Student: The surface this minibinder covers is a patch of helices and a loop, mixing lysines with aromatic side chains, on an ACB domain-containing protein from Diversispora.

The target is: MAQDLFKQAGDNFTALVSSANVSNEDQLKAYGWYKQATVGDASSTRPTGLFSKETAKWDAWFERKGKSQDEAKQEYINWVNELRVKYA

The starting binder is: SILNHPLVEDEQLDEVLFILMQIDMNRDRLSRSSDRRDRRAYRRRVARAERKLARVLRRIVREVAAKQ

Backbone model:
Amino acid sequence: MAQDLFKQAGDNFTALVSSANVSNEDQLKAYGWYKQATVGDASSTRPTGLFSKETAKWDAWFERKGKSQDEAKQEYINWVNELRVKYA
Amino acid sequence: SILNHPLVEDEQLDEVLFILMQIDMNRDRLSRSSDRRDRRAYRRRVARAERKLARVLRRIVREVAAKQ
């Protein structure tokens, strides 16, 4: 089971993107930390067949390669907290 | 894919990207949860996002067709 703080950060992010116009850049950073936290390292093979912007998802995840899942959970929590202040 | 069509606008691609991120993250949350209430919520979020994606893609197809 994920830590309560990590789960709460996910719920807070969901609420934030429902109520504010969070930029794609800020969402991609949250996505990157989230994937590193839940899955671990992205594949070293950049995907093909995606539309032009969809590779940004993989890029955001791949940028965090090598961070432990526990480190990534904390970074996700920290980033969501920062976003809640930025879009208050 | 219609999303690679040169007449699709950058803002439309951003909208699709946002929806795809939400689907991926909520599917991950669903796969990792054993709590029945949480699983129901994640499934509902995925289903809502998938319906929105379908609507957005249909709109993009129509708008691209109208430009040709």
């Amino acid at each position: 089971m994920a830590q309560d703080l990590f789960k709460q950060a996910g719920d807070n992010f969901t609420a934030l993107v429902s109520s504010a116009n969070v930029s794609n850049e800020d969402q991609l950073k949250a996505y990157g930390w989230y994937k590193q936290a839940t899955v671990g390292d992205a594949s070293s093979t950049r995907p093909t067949g995606l539309f032009s912007k969809e590779t940004a998802k993989w890029d955001a995840w791949f940028e965090r390669k090598g961070k432990s899942q526990d480190e990534a959970k904390q970074e996700y929590i920290n980033w969501v907290n920062e976003l809640r202040v930025k879009y208050a | 894919s219609i999303l690679n069509h040169p007449l699709v606008e950058d803002e439309q691609l951003d909208e699709v990207l946002f929806i795809l991120m939400q689907i991926d993250m909520n599917r991950d949350r669903l796969s990792r949860s054993s709590d029945r209430r949480d699983r129901r919520a994640y499934r509902r979020r995925v289903a809502r996002a998938e319906r929105k994606l379908a609507r957005v893609l249909r709109r993009i197809v129509r708008e691209v067709a109208a430009k040709q």

How do they meet?

Tutor: The binder's first helix runs from target Phe51 and Lys53, across Tyr31 and Tyr34, to Thr38. Its second helix reaches target Lys7, Asp11 and Thr14. All structures and outcomes here are computed, not measured, and real binding may differ. Each edit goes into the template, the best binder so far.

Student: If we make Leu13Gln, do we lose affinity?

Tutor: No, predicted affinity is kept. Glutamine rests against target Phe51 and Lys53 as leucine does, so a polar side chain of similar size seems acceptable. The template stays.

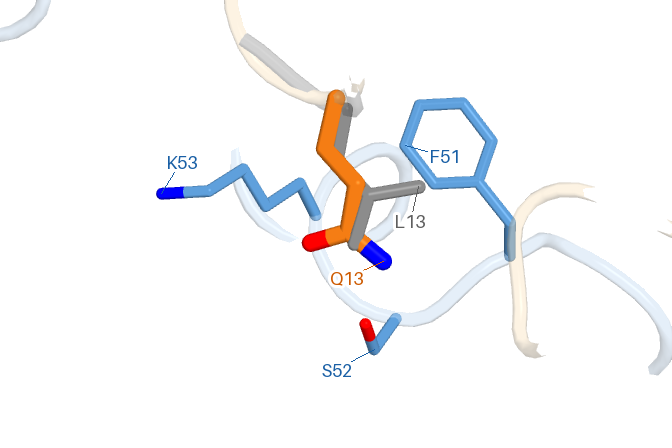
Leu13Gln beside target Phe51 and Lys53, with the old side chain gray, the new one orange and target residues blue. Each close-up shows one of several predicted models, with close polar atoms joined by dashes; the text follows the consensus of the predictions, so the two can differ.

Student: Would the Arg29Leu variant bind better or worse than the template?

Tutor: Worse, by prediction. Arginine forms a salt bridge with target Asp11 and hydrogen bonds to the backbone of Lys7 and Gly10. Leucine's side chain can do neither, which probably explains the loss. Only the contact with target Tyr34 survives.

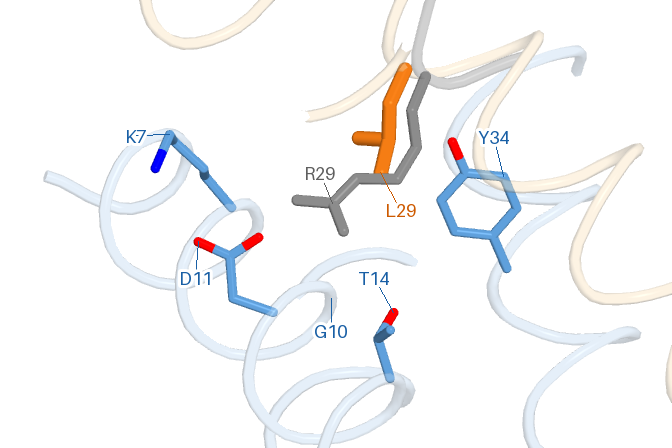
Arg29Leu with target Lys7, Gly10, Asp11 and Tyr34.

Student: Is binding lost with Phe18Leu?

Tutor: No, a gain is predicted. Phenylalanine lies against target Val17 and Gln27, while leucine meets Asn24 and Gln27. The smaller side chain may fit more comfortably, though the contacts don't establish why. Phe18Leu enters the template.

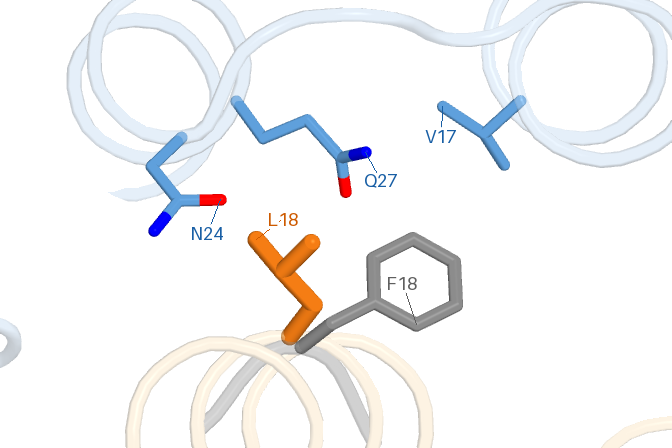
Phe18Leu among target Val17, Asn24 and Gln27.

Student: What outcome is expected for Leu17Ala relative to that template?

Tutor: Binding is likely impaired. Leucine reaches target Leu28, Lys53 and Lys57, whereas alanine touches Phe51 and Lys53. Lysine's long hydrocarbon stem offers a nonpolar surface, and alanine is probably too short to cover this stretch.

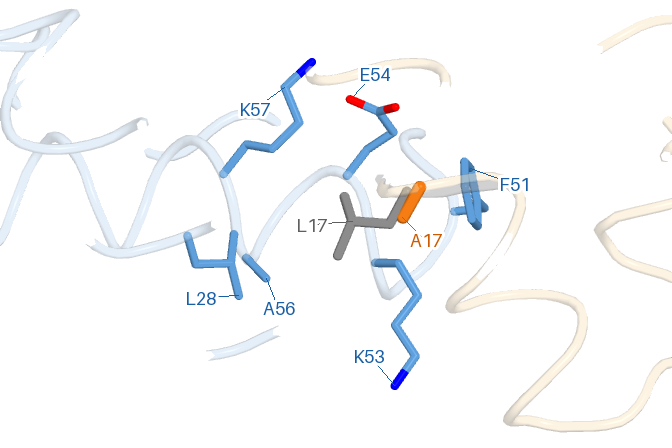
Leu17Ala with target Leu28, Phe51, Lys53 and Lys57.

Student: Would Met25Glu hurt how the binder sticks?

Tutor: Yes, it's predicted to hurt. Methionine nestles among target Phe13, Tyr31 and Tyr34. Glutamate keeps only Tyr34 of these and adds a hydrogen bond to target Tyr76, while binder Asp24 switches its salt bridge from target Lys35 to Lys57. The new bond probably cannot repay the cost of placing a charge among aromatic rings.

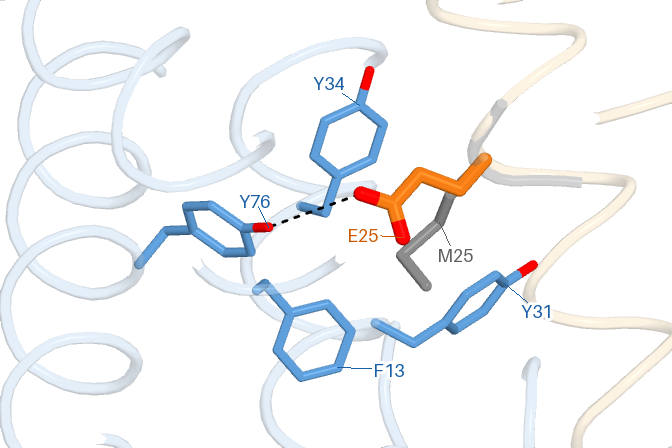
Met25Glu among target Phe13, Tyr31, Tyr34 and Tyr76.

Student: How does Asp24Glu alter the interaction?

Tutor: The modelled interaction is enhanced. Aspartate hydrogen bonds to target Tyr31 and pairs with Lys35. Glutamate does both and also pairs with target Lys57, plausibly because its extra methylene brings the charge within reach of both lysines. The template now carries Phe18Leu/Asp24Glu.

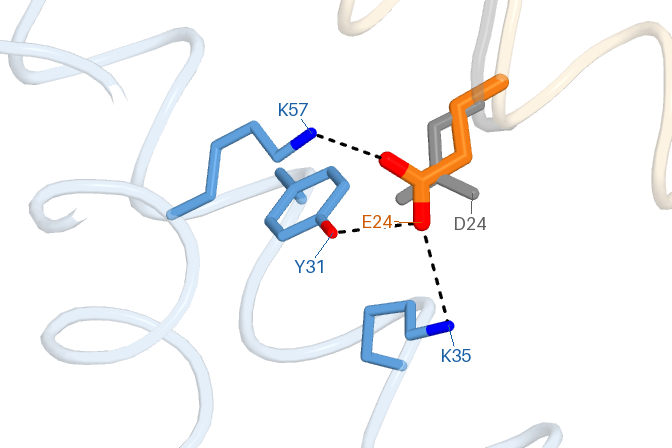
Asp24Glu with target Tyr31, Lys35 and Lys57.

Student: If we make Gln22Ala, do we lose affinity?

Tutor: No, affinity is expected to hold. Glutamine touches target Val17, and alanine has no lasting contact with the target, so that touch appears dispensable. The template is unchanged.

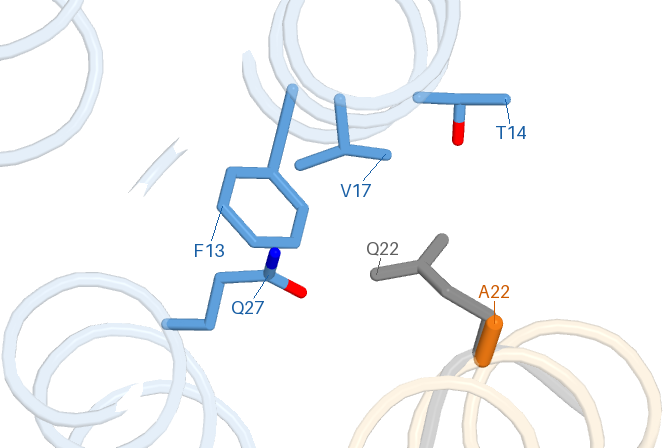
Gln22Ala near target Thr14 and Val17.

Student: Would Arg45Lys bind better or worse than the template?

Tutor: Neither; it is predicted to be about the same. On the binder's second helix, lysine keeps arginine's contact with target Thr14 but loses the salt bridge to Asp11. That bridge may matter little because binder Arg29 also pairs with this aspartate. We keep arginine.

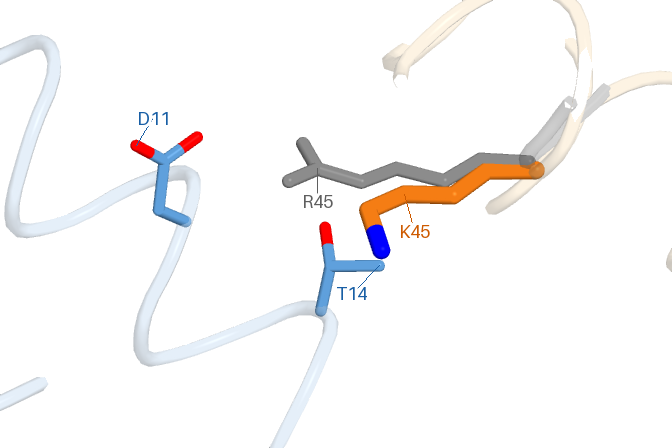
Arg45Lys beside target Asp11 and Thr14.

Student: Is binding lost with Glu24Lys?

Tutor: Yes, predicted binding declines sharply. This variant cannot be placed reliably on the target, so its contacts are unknown. The likely cause is repulsion, since a positive charge replaces the acid that pairs with target Lys35 and Lys57.

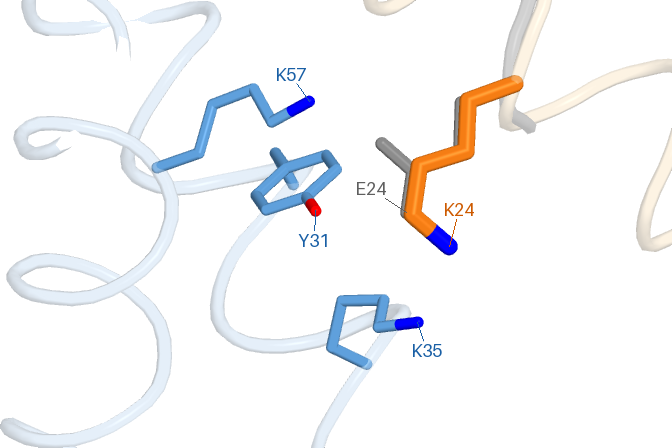
Glu24Lys laid onto the template's pose, with target Tyr31, Lys35 and Lys57.

Student: What should we expect from Glu24Tyr?

Tutor: Likely weaker binding than the template's. Tyrosine leans on target Tyr31, Tyr34 and Lys35, but gives up the salt bridges and the hydrogen bond to Tyr31. Ring packing apparently cannot replace them.

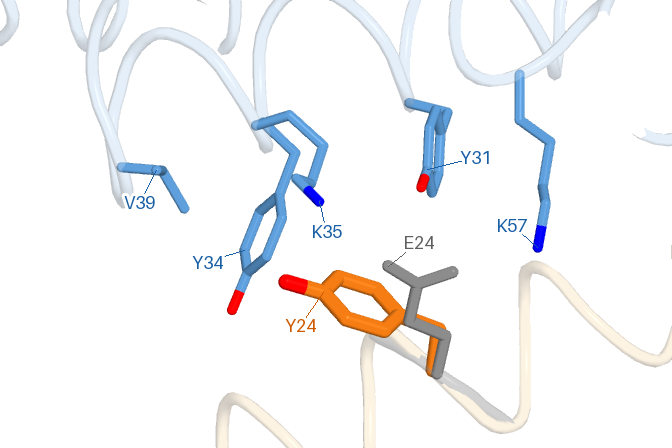
Glu24Tyr with target Tyr31, Tyr34, Lys35 and Lys57.

Student: Would Met21Ile hurt the binder's grip?

Tutor: No, the prediction shows no real effect. Methionine contacts target Gln27, Leu28, Tyr31 and Lys57. Isoleucine, also hydrophobic, retains all but Gln27, which seems sufficient. Methionine stays in the template.

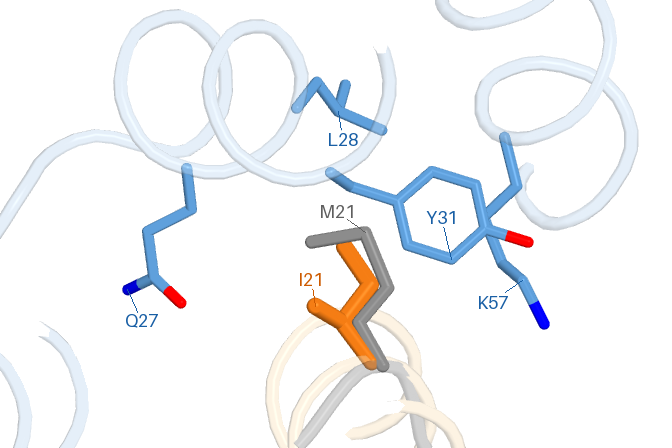
Met21Ile among target Gln27, Leu28, Tyr31 and Lys57.

Student: How does Met21Asn alter the interaction?

Tutor: The computed interaction is greatly diminished. Asparagine still touches target Tyr31 and Lys57, even hydrogen bonding to the lysine, but loses Gln27 and Leu28. Taking a polar amide out of water here probably costs more than that bond returns.

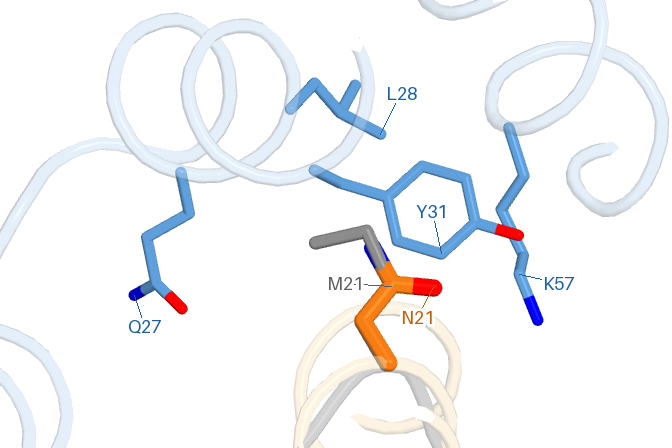
Met21Asn among target Gln27, Leu28, Tyr31 and Lys57.

Student: If we make Met21Val, do we lose affinity?

Tutor: No, modelled affinity is kept, and the template stands. Like asparagine, valine touches only target Tyr31 and Lys57, while binder Leu17 picks up target Leu28. The comparison suggests that asparagine's trouble is its polarity more than its short reach.

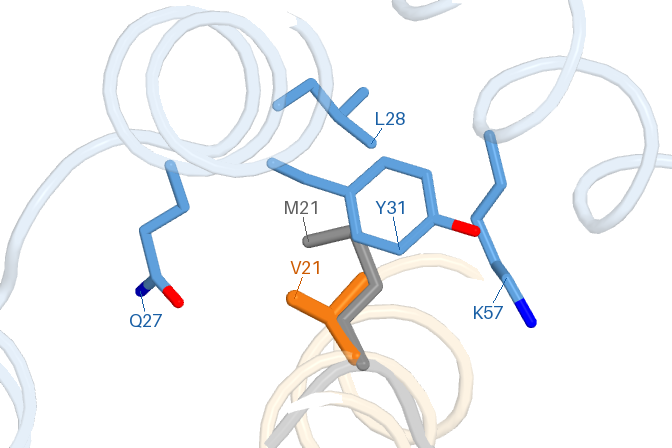
Met21Val among target Gln27, Leu28, Tyr31 and Lys57.

Student: Would Gln22Phe bind better or worse?

Tutor: About the same, by prediction. The ring adds target Thr14 to glutamine's contact with Val17, without evident benefit, so it isn't adopted.

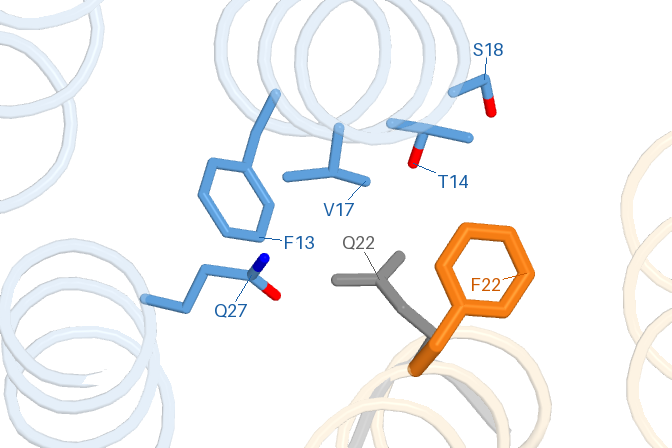
Gln22Phe near target Phe13, Thr14 and Val17.

Student: Is binding lost with Met25Gln?

Tutor: Yes, it is expected to decline. Glutamine keeps methionine's contacts with target Tyr31 and Tyr34 but loses Phe13, as glutamate does. Since glutamine is neutral, charge alone cannot explain both results. This aromatic cluster seems to prefer a nonpolar partner.

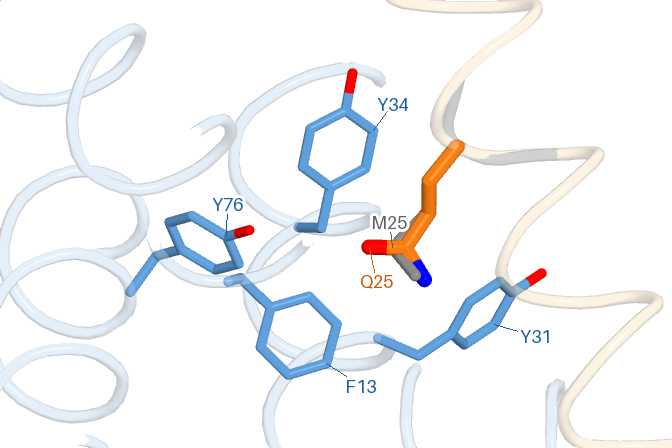
Met25Gln among target Phe13, Tyr31 and Tyr34.

Student: What is the expected outcome of Gln22Met?

Tutor: Likely comparable to the template, which keeps glutamine. Methionine extends beyond target Val17 to Phe13 and Thr14. With alanine and phenylalanine also making little difference, touching more of the target here doesn't appear to help.

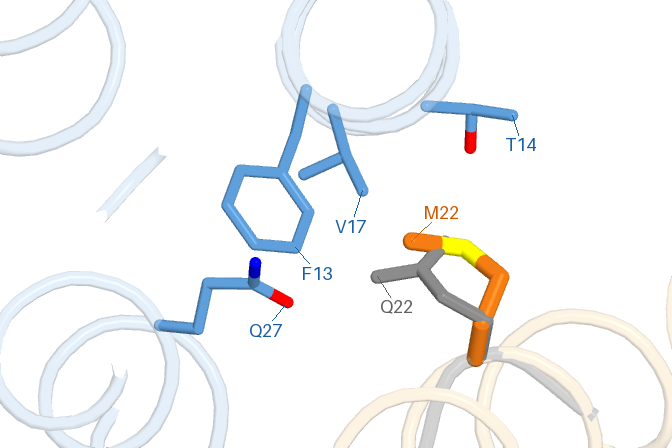
Gln22Met near target Phe13, Thr14 and Val17.

Student: Would Arg32Tyr hurt how the binder sticks?

Tutor: Yes, it's predicted to hurt. Both residues touch target Thr38 and hydrogen bond to its backbone. Nearby, binder Asp28 trades a hydrogen bond to target Tyr34 for a salt bridge to Lys35, among other shifts. These mixed changes don't clearly explain the loss.

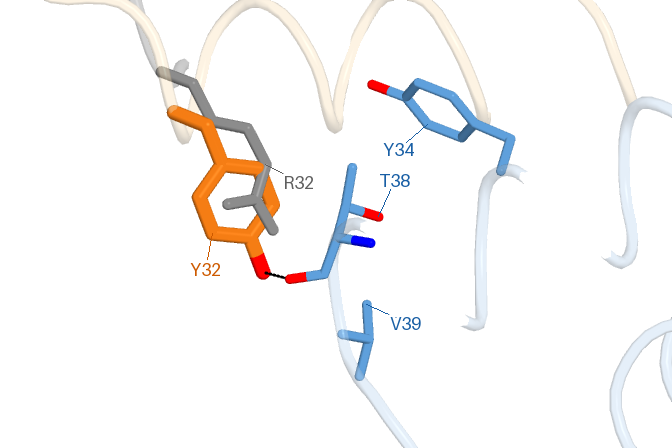
Arg32Tyr beside target Tyr34, Thr38 and Val39.

Student: How does Leu17Phe alter the interaction?

Tutor: The predicted interaction is diminished. The ring keeps target Lys53 and Lys57 but exchanges Phe51 for Leu28. Binder Val16 and Leu20 also lose target Phe51, and binder Leu13 loses target Lys53. Where alanine seems too small, phenylalanine may be bulky enough to displace its neighbours.

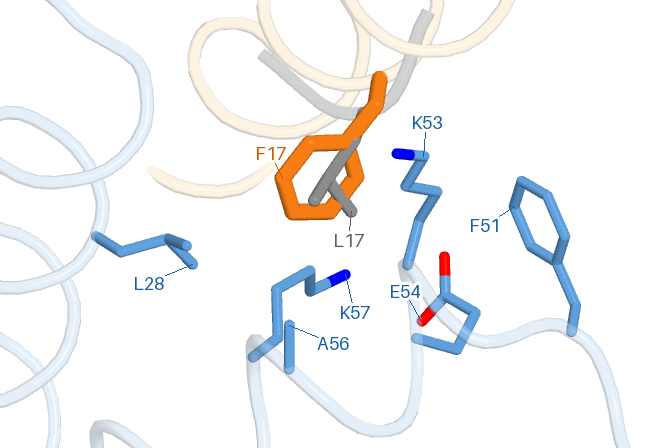
Leu17Phe with target Leu28, Phe51, Lys53 and Lys57.

Student: If we make Leu13Trp, do we lose affinity?

Tutor: Yes, computed affinity falls. Leucine touches target Phe51 and Lys53, whereas tryptophan meets Lys53 and Glu54. Binder Val16 and Leu17 lose Phe51 too, and binder Asp10 loses its salt bridge to Lys53. Since glutamine is tolerated, bulk is the likely problem.

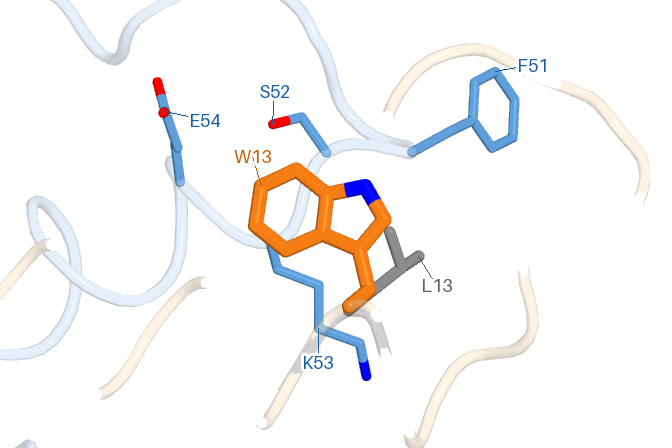
Leu13Trp beside target Phe51, Lys53 and Glu54.

Student: Which design comes out best overall?

Tutor: Phe18Leu/Asp24Glu, which is predicted to bind far better than the starting design and has a confidently modelled interface.

Its sequence is: SILNHPLVEDEQLDEVLLILMQIEMNRDRLSRSSDRRDRRAYRRRVARAERKLARVLRRIVREVAAKQ

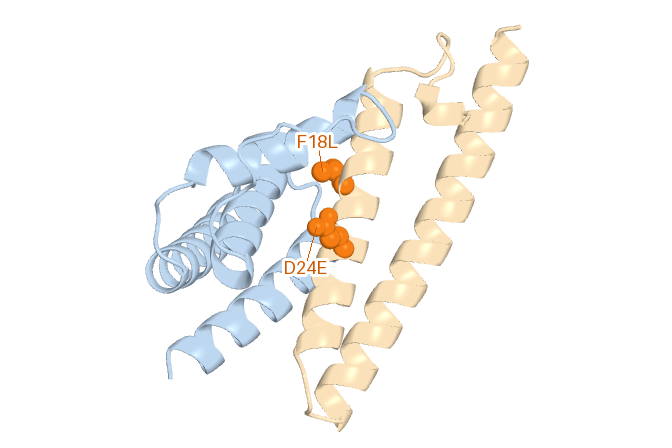
The whole complex, with the target pale blue, the binder pale orange and the Phe18Leu/Asp24Glu side chains as orange spheres.

Student: So what does this target want from a binder?

Tutor: The predictions favor a helix that combines well-placed charges with moderately sized hydrophobic side chains. At binder position 24 they favor glutamate, which reaches target Tyr31, Lys35 and Lys57. Arginine is preferred at 29, facing target Asp11 and the nearby backbone, and does better than tyrosine at 32.

For nonpolar packing, they favor leucine at binder positions 17 and 18, methionine, isoleucine or valine at 21, and methionine at 25 against the target's aromatic cluster. Position 22 is permissive, 13 accepts leucine or glutamine, and 45 takes arginine or lysine.

They disfavor large rings at 13 and 17, near target Phe51, as well as alanine at 17, tyrosine at 24 and polar residues at 25. Above all, they argue against a positive charge at 24 or a small polar side chain at 21.